Designing a minibinder against a peptidase M15C domain

The site on this peptidase M15C domain-containing protein posed a mixed chemical problem: hydrophobic side chains on strands and loops lay among charged groups and exposed backbone. A binder had to cover the greasy parts without leaving polar groups stranded. All structures and effects on binding described here were computed, not measured.

Target sequence: MKTTAQFKTKFGTPTETGKGYLVIIDLPYPMRIAWDVETSVKKMSCHKDIAKPLKAVFNELLKVYGYSKIRELGIDLFGGCFNYRQMRGGSSYSVHAWGLAIDLDPARNQLKETARTARFARSEYKAMIDIFYKHGFVSLGREKNYDWMHFQWNEF

Starting binder sequence: MMTKEQMYKKASRLIDKYSKKGNKEEAEKLLESFKSKVKTNDDDEETEEMYNQLLEILQIFKS

Predicted starting complex, target first:
């Protein structure tokens, strides 16, 4: 799994607005806003370098599950992609500072939850997580056994 | 840490800046949903996370 230093070397220093590296992509299915599930979006911003891989993930999820099952599984619950935030201490950044990570269903995959309780640790989510890996992402939950909502770019 | 009122002001300015592109009603509806969700929320960390996500989503209206 790539380190924050490797992200900074490859992608440069993140900025508050993400100008120059964020793009807006069209989603192949609506994603509900995780804190307001009655509102859906059909677009999102992400780092330009994952625009194609991330769309490939969403397209394959749609093909494998169909939209109805995607909603049932909660893998359309958008929890964030770009968030300009330095970690405590001010010396490192979250991968979200580049828009190179996506969070899904934060309510049922909370930061400190392990495979014991996290929704995405359940066997029925294996295929969904494998699709992220197929397209160059890693699951922080599978790699570290916390923050199961979090998928980040790793193919660089 | 920003207060809720400061969050509302900044989001409103961004909507005004972005809505010149014909999306003002949708963006304002999202801001009202945010206000409703955080109005009685005393968890500052949760509120800040929702605020950062609101700002991210508002970027959709830039283009």
């Amino acid at each position: 799994m790539k380190t924050t230093a490797q992200f900074k070397t490859k992608f440069g220093t993140p900025t508050e607005t993400g100008k120059g590296y964020l793009v807006i992509i069209d989603l192949p299915y609506p994603m509900r806003i995780a804190w307001d599930v009655e509102t859906s979006v059909k677009k999102m911003s992400c780092h330009k370098d994952i625009a194609k891989p991330l769309k490939a993930v969403f397209n394959e999820l749609l093909k494998v599950y169909g939209y109805s099952k995607i909603r049932e599984l909660g893998i359309d619950l958008f929890g964030g992609c770009f968030n300009y935030r330095q970690m405590r201490g001010g010396s490192s950044y979250s991968v979200h500072a580049w828009g190179l990570a996506i969070d899904l269903d934060p309510a049922r995959n909370q930061l400190k939850e392990t495979a014991r309780t996290a929704r995405f640790a359940r066997s029925e989510y294996k295929a969904m997580i494998d699709i992220f890996y197929k397209h160059g992402f890693v699951s922080l939950g599978r790699e570290k056994n916390y923050d199961w909502m979090h998928f980040q770019w790793n193919e660089f | 840490m920003m207060t809720k009122e400061q969050m509302y002001k900044k989001a409103s300015r961004l909507i005004d800046k972005y809505s010149k592109k014909g999306n003002k009603e949708e963006a304002e509806k999202l801001l009202e949903s945010f206000k409703s969700k955080v109005k009685t929320n005393d968890d500052d960390e949760e509120t800040e996370e929702m605020y950062n996500q609101l700002l991210e989503i508002l970027q959709i209206f830039k283009s």

The 63-residue binder faced the target mainly with helices 2 and 3. Each step edited the best design so far, called the reference, and was compared with it.

Step 1 changed F to L at position 34, which lay against the target's W35, and E to R at position 48, which formed a salt bridge with the target's R85. The binder's predicted hold loosened greatly, and no reliable pose emerged. Shrinking an aromatic contact and facing one arginine with another could each have contributed.

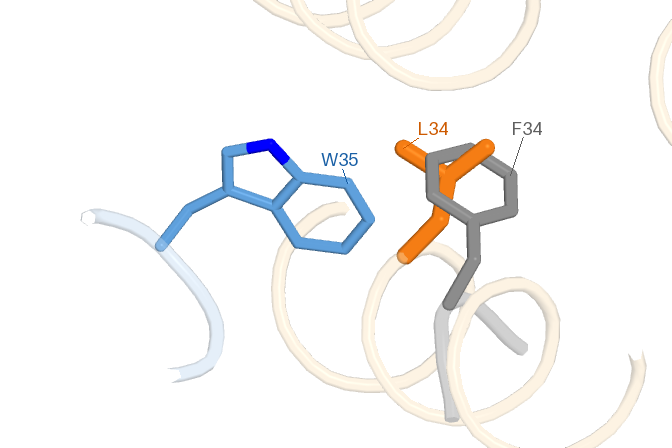
F to L at position 34 beside the target's W35, with old side chains gray, new ones orange and target residues blue. Each close-up shows one of several predicted models, with close polar atoms joined by dashes; a bond that most other predictions lack is treated as absent in the text.

Step 2 changed K to F at position 37, where the helix 2 lysine rested on the target's W35 and D36. The modelled interface became much weaker, with no convincing placement. Lysine can lay its carbon chain along a ring while keeping its charge near an acid, a double role that phenylalanine probably could not fill.

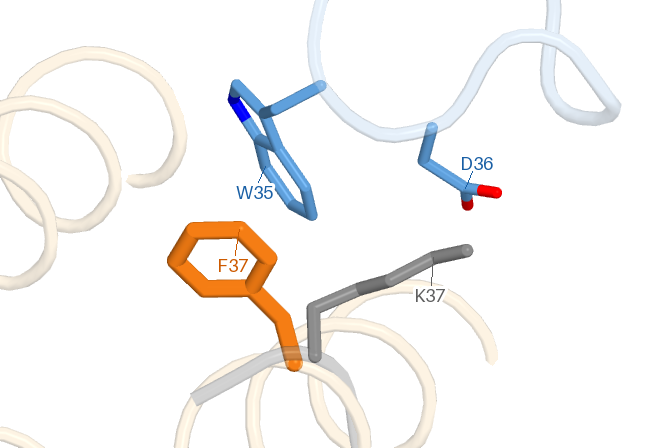
K to F at position 37, overlaid on the earlier pose, with the target's W35 and D36.

Step 3 combined F to L at position 34 with M to W at position 50; both original residues touched the target's W35. The predicted effect on binding was unfavorable. Both replacements still reached W35, and the salt bridge to the target's R85 passed from E48 to E49. The new pair may have fitted the tryptophan less well.

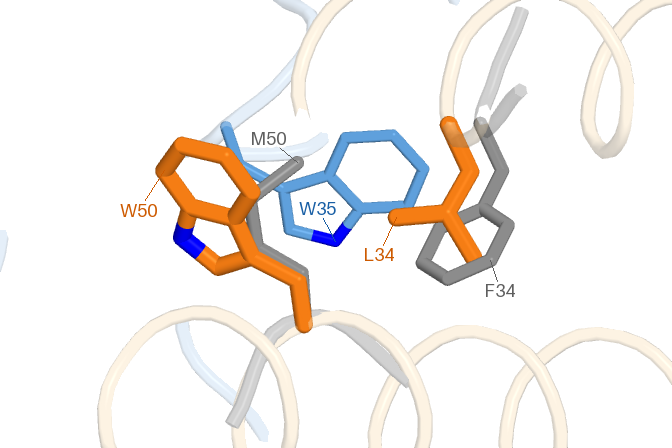
F to L at position 34 and M to W at position 50, around the target's W35.

Step 4 changed E to V at position 56 and Q to V at position 59. E56 lay against the target's F78, G80, C81 and F82 and hydrogen-bonded to the backbone of the last two, while Q59 only grazed the target. The variant was predicted to bind far worse and lacked a dependable pose. Valine's side chain cannot make those hydrogen bonds, a plausible cause, though the edits were not separated.

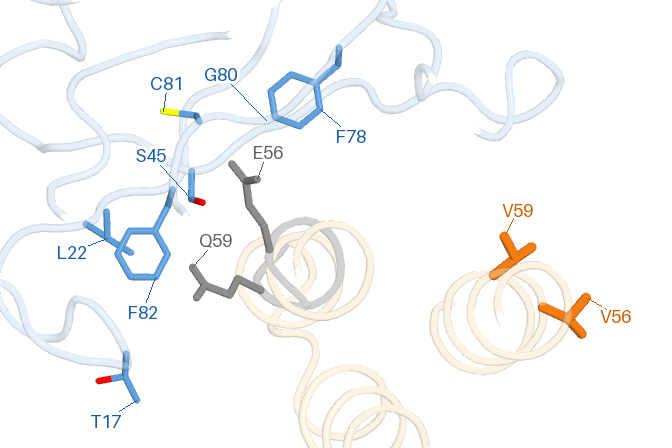
E to V at position 56 and Q to V at position 59, overlaid on the earlier pose near the target's F78 and G80 to F82.

Step 5 changed S to Q at position 33 and E to K at position 48, whose original residues hydrogen-bonded to the target's D36 and paired with its R85, respectively. The computed hold loosened sharply, leaving the placement uncertain. Glutamine may have been too long for serine's bond, or lysine may have been repelled by R85.

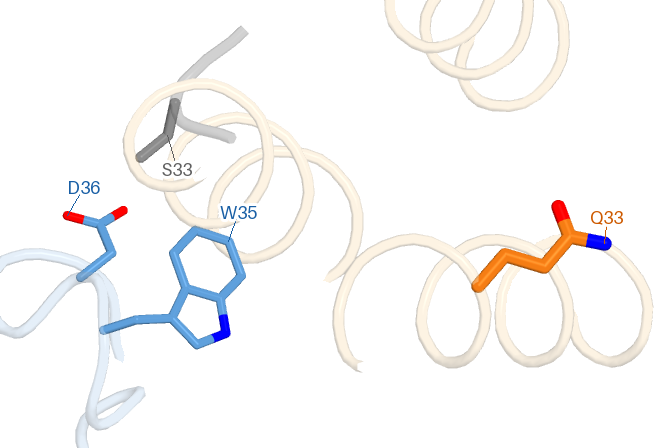
S to Q at position 33, overlaid on the earlier pose, with the target's W35 and D36.

Step 6 changed E to F at position 26 and F to L at position 61, neither of which had consistently touched the target. The predicted interface became stronger, and this design became the reference. F26 settled on the target's T39, and the binder's S63 reached the target's I24 and K43, although E48 lost its salt bridge. L61 made no lasting contact. Extra coverage may have helped, but neither edit could be credited alone.

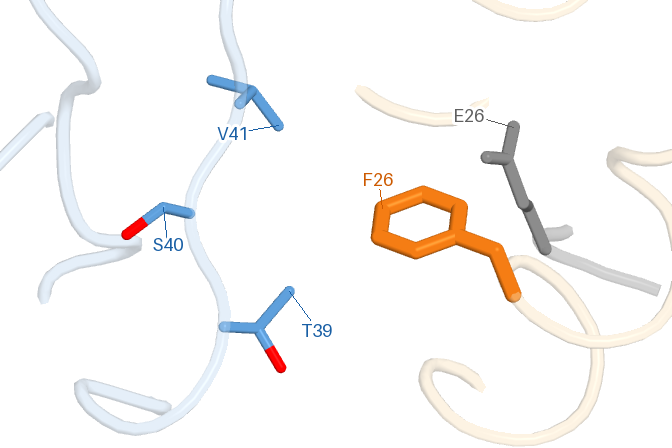
E to F at position 26, with the target's T39, S40 and V41.

Step 7 changed Q to L at position 53 in helix 3, where glutamine touched and hydrogen-bonded to the target's W35 and the backbone of its G79. The computed effect on binding was favorable, and the edit was kept. L53 nestled against the target's F78 and G79, the binder's M50 gained a backbone hydrogen bond with W35, and its I57 reached the target's V41 and F78, while the S63 contacts disappeared. This largely nonpolar patch apparently suited leucine better than a polar amide.

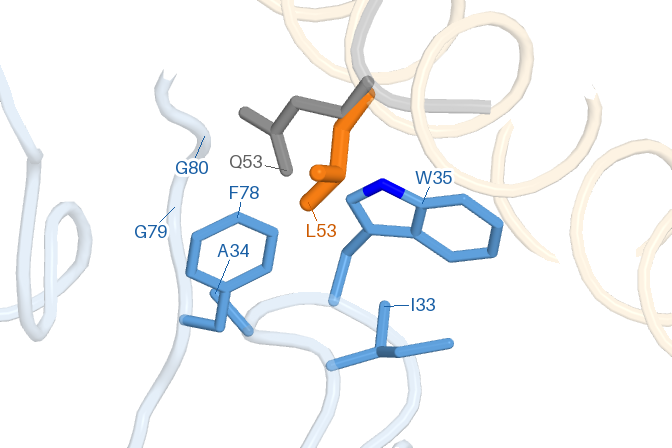
Q to L at position 53, among the target's I33, W35, F78 and G79.

Step 8 changed S to R at position 33, the partner of the target's D36, and F to M at position 34, beside its W35. The variant was expected to bind much worse, and its pose could not be trusted. Arginine complements aspartate in charge but may have been too large here, and the aromatic ring was removed at the same time.

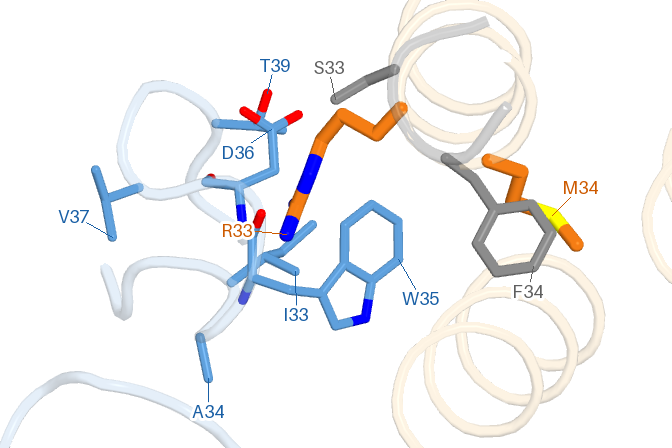
S to R at position 33 and F to M at position 34, overlaid on the earlier pose near the target's W35 and D36.

Step 9 changed E to I at position 46, which had no regular target contact, and I to T at position 57, which touched the target's I33, V41 and F78. The predicted hold was essentially unchanged, and the reference stayed. Of those three, T57 kept only I33, which the binder's L53 now also touched; I46 remained off the interface. The neighboring leucine may have made up for the smaller side chain.

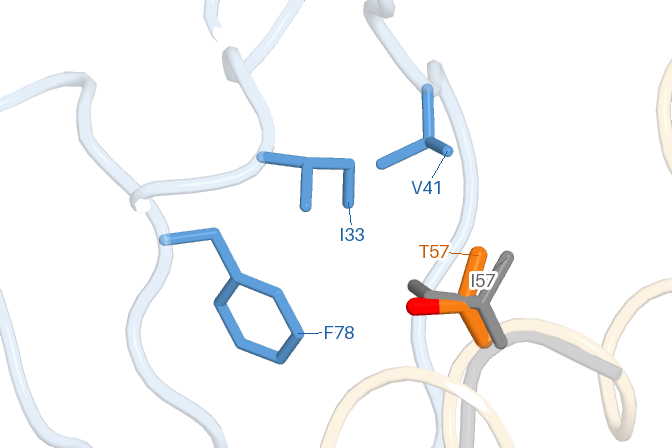
I to T at position 57, with the target's I33, V41 and F78.

Step 10 changed only F to M at position 34, against the target's W35. The modelled interface became far weaker. M34 made no consistent contact, the binder shifted, L30 left the target's I33 and W35, and S33 lost its bond to the target's D36. The rigid ring probably positioned this whole stretch of helix 2, and its loss could have sufficed to explain step 8.

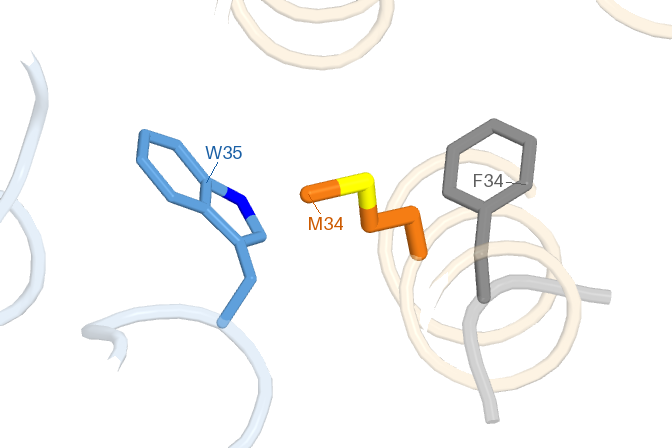
F to M at position 34, with the target's W35.

Step 11 changed N to D at position 52, which touched the target's N83, and E to I at position 56, which gripped the target's backbone at C81 and F82. The predicted effect was strongly unfavorable, with no credible pose. As in step 4, a branched hydrocarbon could not replace the glutamate's hydrogen bonds, although the new charge at 52 may also have mattered.

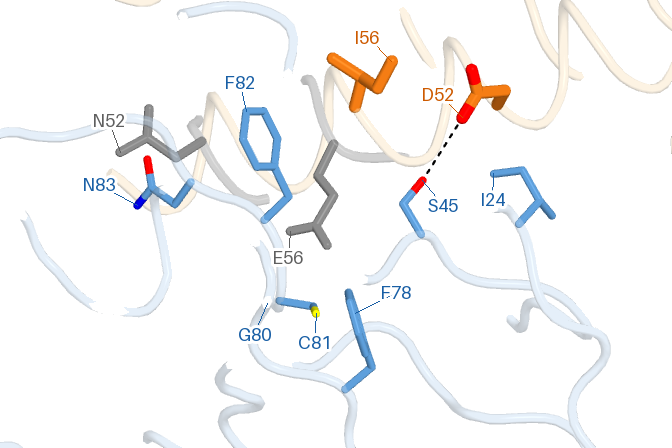
N to D at position 52 and E to I at position 56, near the target's C81, F82 and N83.

Step 12 changed F to K at position 26, which rested on the target's T39, and I to T at position 57, which touched its I33, V41 and F78. The variant was predicted to bind better, and both edits entered the reference. K26 kept T39 and added a hydrogen bond to the target's S40 backbone, while T57 kept only I33. The binder's L30, L53 and I60 picked up the target's T39, I33 and V41, respectively. The gain may have come from this repacking, the new bond or both.

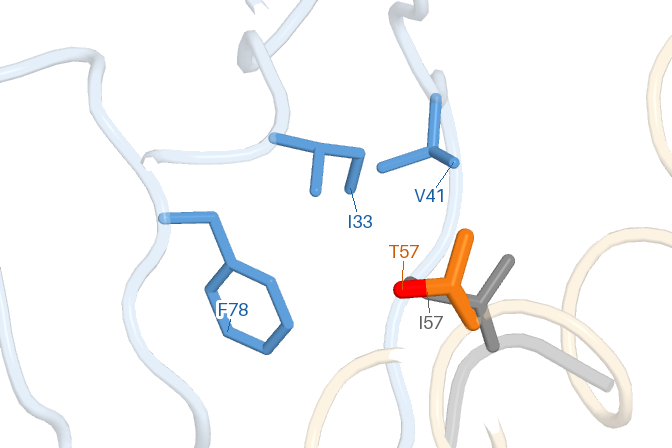
I to T at position 57, with the target's I33, V41 and F78.

Step 13 changed I to S at position 60, near the end of helix 3, where isoleucine covered the target's V41, K43 and M44. The computed hold loosened drastically, and no reliable placement remained. Small, polar serine presumably left this strand surface uncovered.

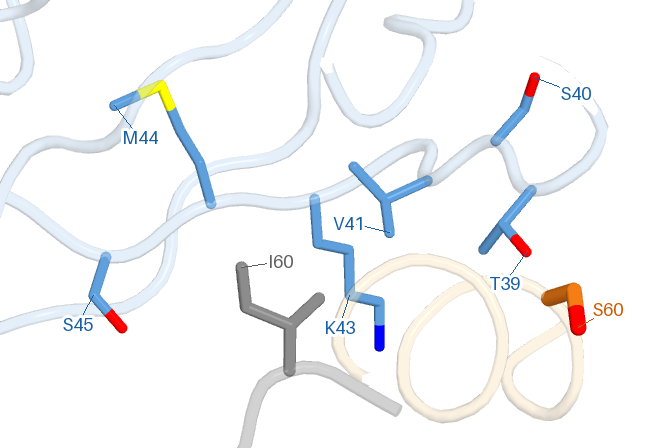
I to S at position 60, overlaid on the earlier pose, with the target's V41, K43 and M44.

Step 14 changed E to W at position 48, which was again paired with the target's R85, and L to I at position 61, which brushed its V41. The predicted interface became weaker. W48 only skimmed R85, which paired with the binder's E45 instead, and I61 made no lasting contact. Losing the acid may have cost something, though step 6 had improved without that bridge.

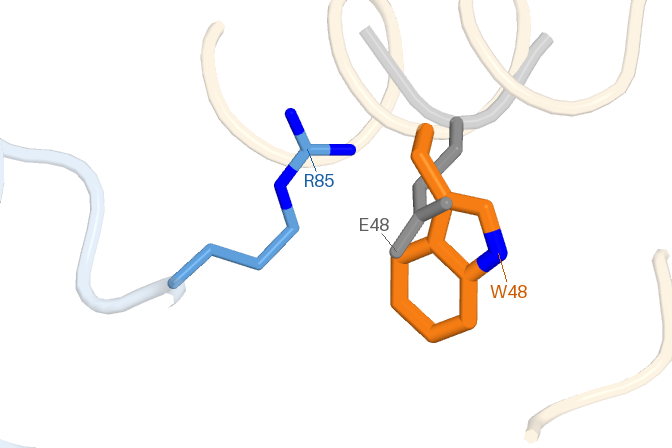
E to W at position 48, with the target's R85.

Step 15 changed K to E at position 26, where lysine touched the target's T39 and bonded to its S40 backbone. The computed effect on binding was negligible, and K26 stayed. E26 merely grazed the target's E38 and T39. Tolerance of a charge reversal suggested that the lysine's bond contributed little and did not by itself explain step 12.

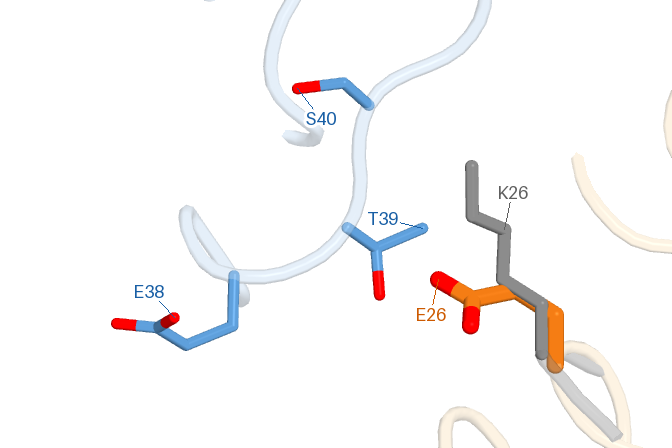
K to E at position 26, with the target's E38, T39 and S40.

Step 16 changed K to G at position 26, beside the target's T39 and S40, and T to L at position 57, on its I33. The variant was predicted to bind far worse. G26 lost contact, and L57 added the target's F78, but the binder's L30 and K37 both left the target's D36. Glycine may have destabilized helix 2, or leucine's shape may have disturbed the fit.

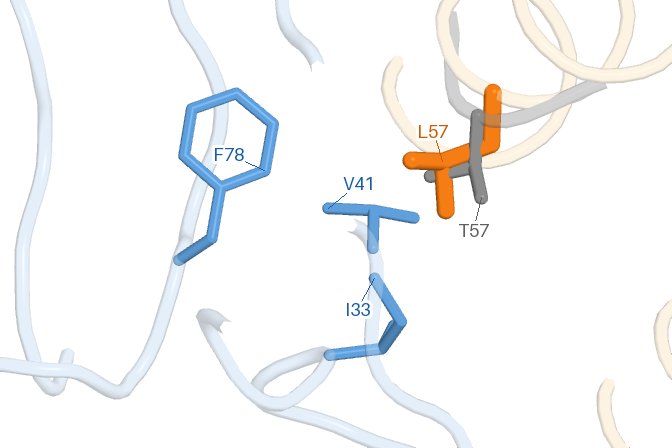
T to L at position 57, with the target's I33, V41 and F78.

Step 17 changed M to I at position 50, which lay on the target's W35 and hydrogen-bonded to it through the backbone. The predicted hold stayed about the same, and M50 was retained. I50 preserved both interactions, probably because a backbone bond needs no particular side chain and isoleucine is similarly hydrophobic. The binder's K37 lost its contacts, while L53 gained W35.

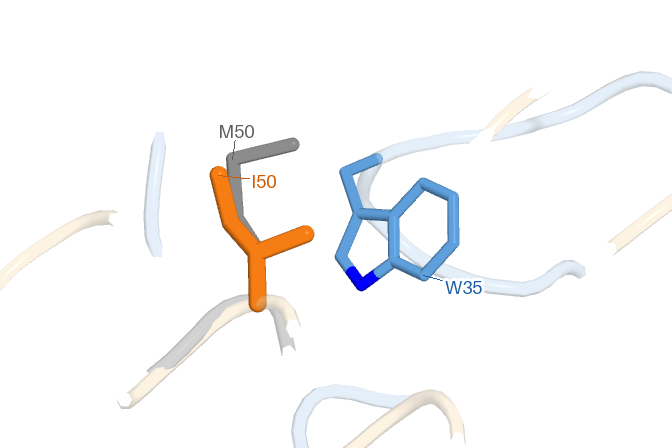
M to I at position 50, with the target's W35.

Step 18 changed L to D at position 30, where leucine spanned the target's W35, D36 and T39. The modelled interface became much weaker. D30 lost touch with the target, the pose moved, and the binder's K26, S33 and F34 gave up contacts too. A short acid was probably ill suited to both the tryptophan ring and the neighboring aspartate.

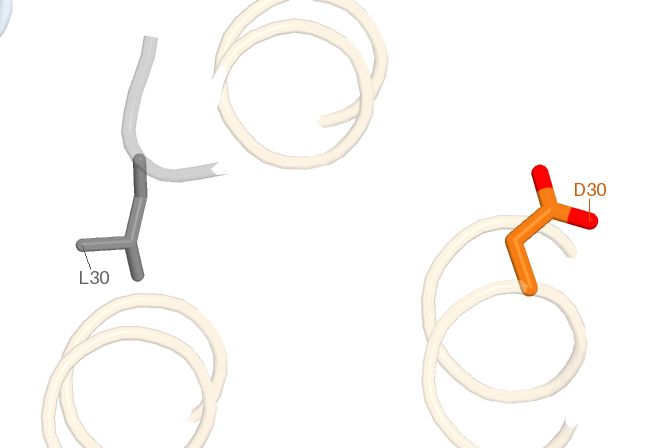
L to D at position 30, with the old binder overlaid on the new pose and no target residue close enough to draw.

Step 19 changed L to F at position 53, which sat against the target's I33, F78 and G79. The predicted effect on binding was strongly unfavorable. F53 additionally reached the target's W35 and G80, but the binder's L30 left the target's T39, and S33 and K37 left its D36. The larger ring seemed to win local contacts by prying helix 2 away.

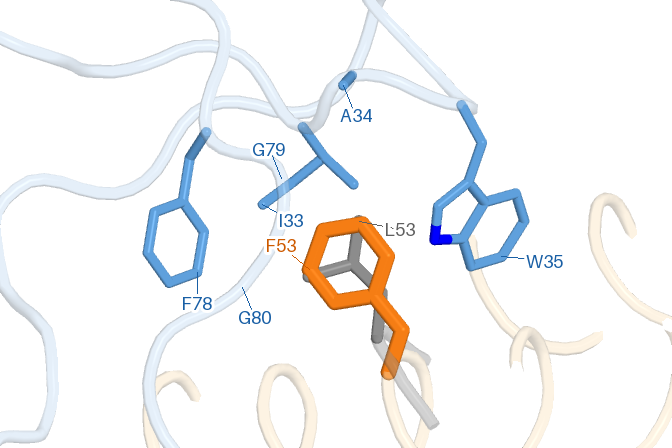
L to F at position 53, among the target's I33, W35 and F78 to G80.

The best design overall came from step 12 and was predicted to bind far better than the start, with a confidently modelled interface. It carried E to K at position 26, Q to L at position 53, I to T at position 57 and F to L at position 61.

Final binder sequence: MMTKEQMYKKASRLIDKYSKKGNKEKAEKLLESFKSKVKTNDDDEETEEMYNLLLETLQILKS

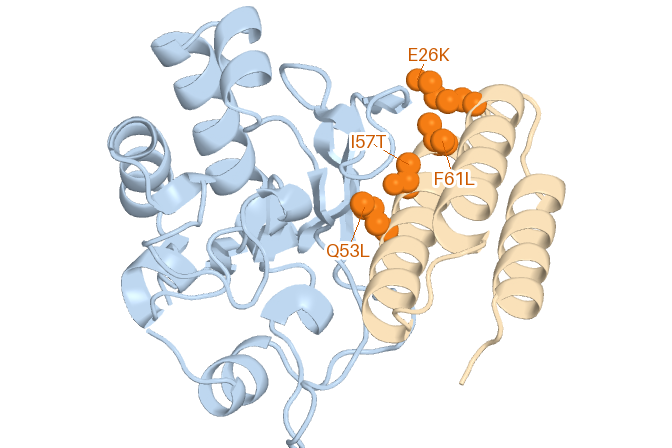
The final complex, with the target pale blue, the binder pale orange and side chains that differ from the start as orange spheres.

The predictions favored a binder that surrounded the target's W35 with leucine at 30, phenylalanine at 34, lysine at 37 and a medium-sized hydrophobic residue at 50. On helix 3, they favored leucine over glutamine or phenylalanine at 53, against the target's I33, F78 and G79, and hydrophobic bulk at 60 over its V41, K43 and M44. Serine at 33 for the target's D36, glutamate at 56 for its C81 and F82 backbone, and glutamate at 48 for its R85 also looked worth keeping, although these were edited only in pairs. Position 26 accepted either charge, and threonine sufficed at 57. The predictions argued against an acid at 30, a flexible replacement for the ring at 34, an aromatic at 37 or 53, a small polar residue at 60 and, less certainly, a positive charge facing R85.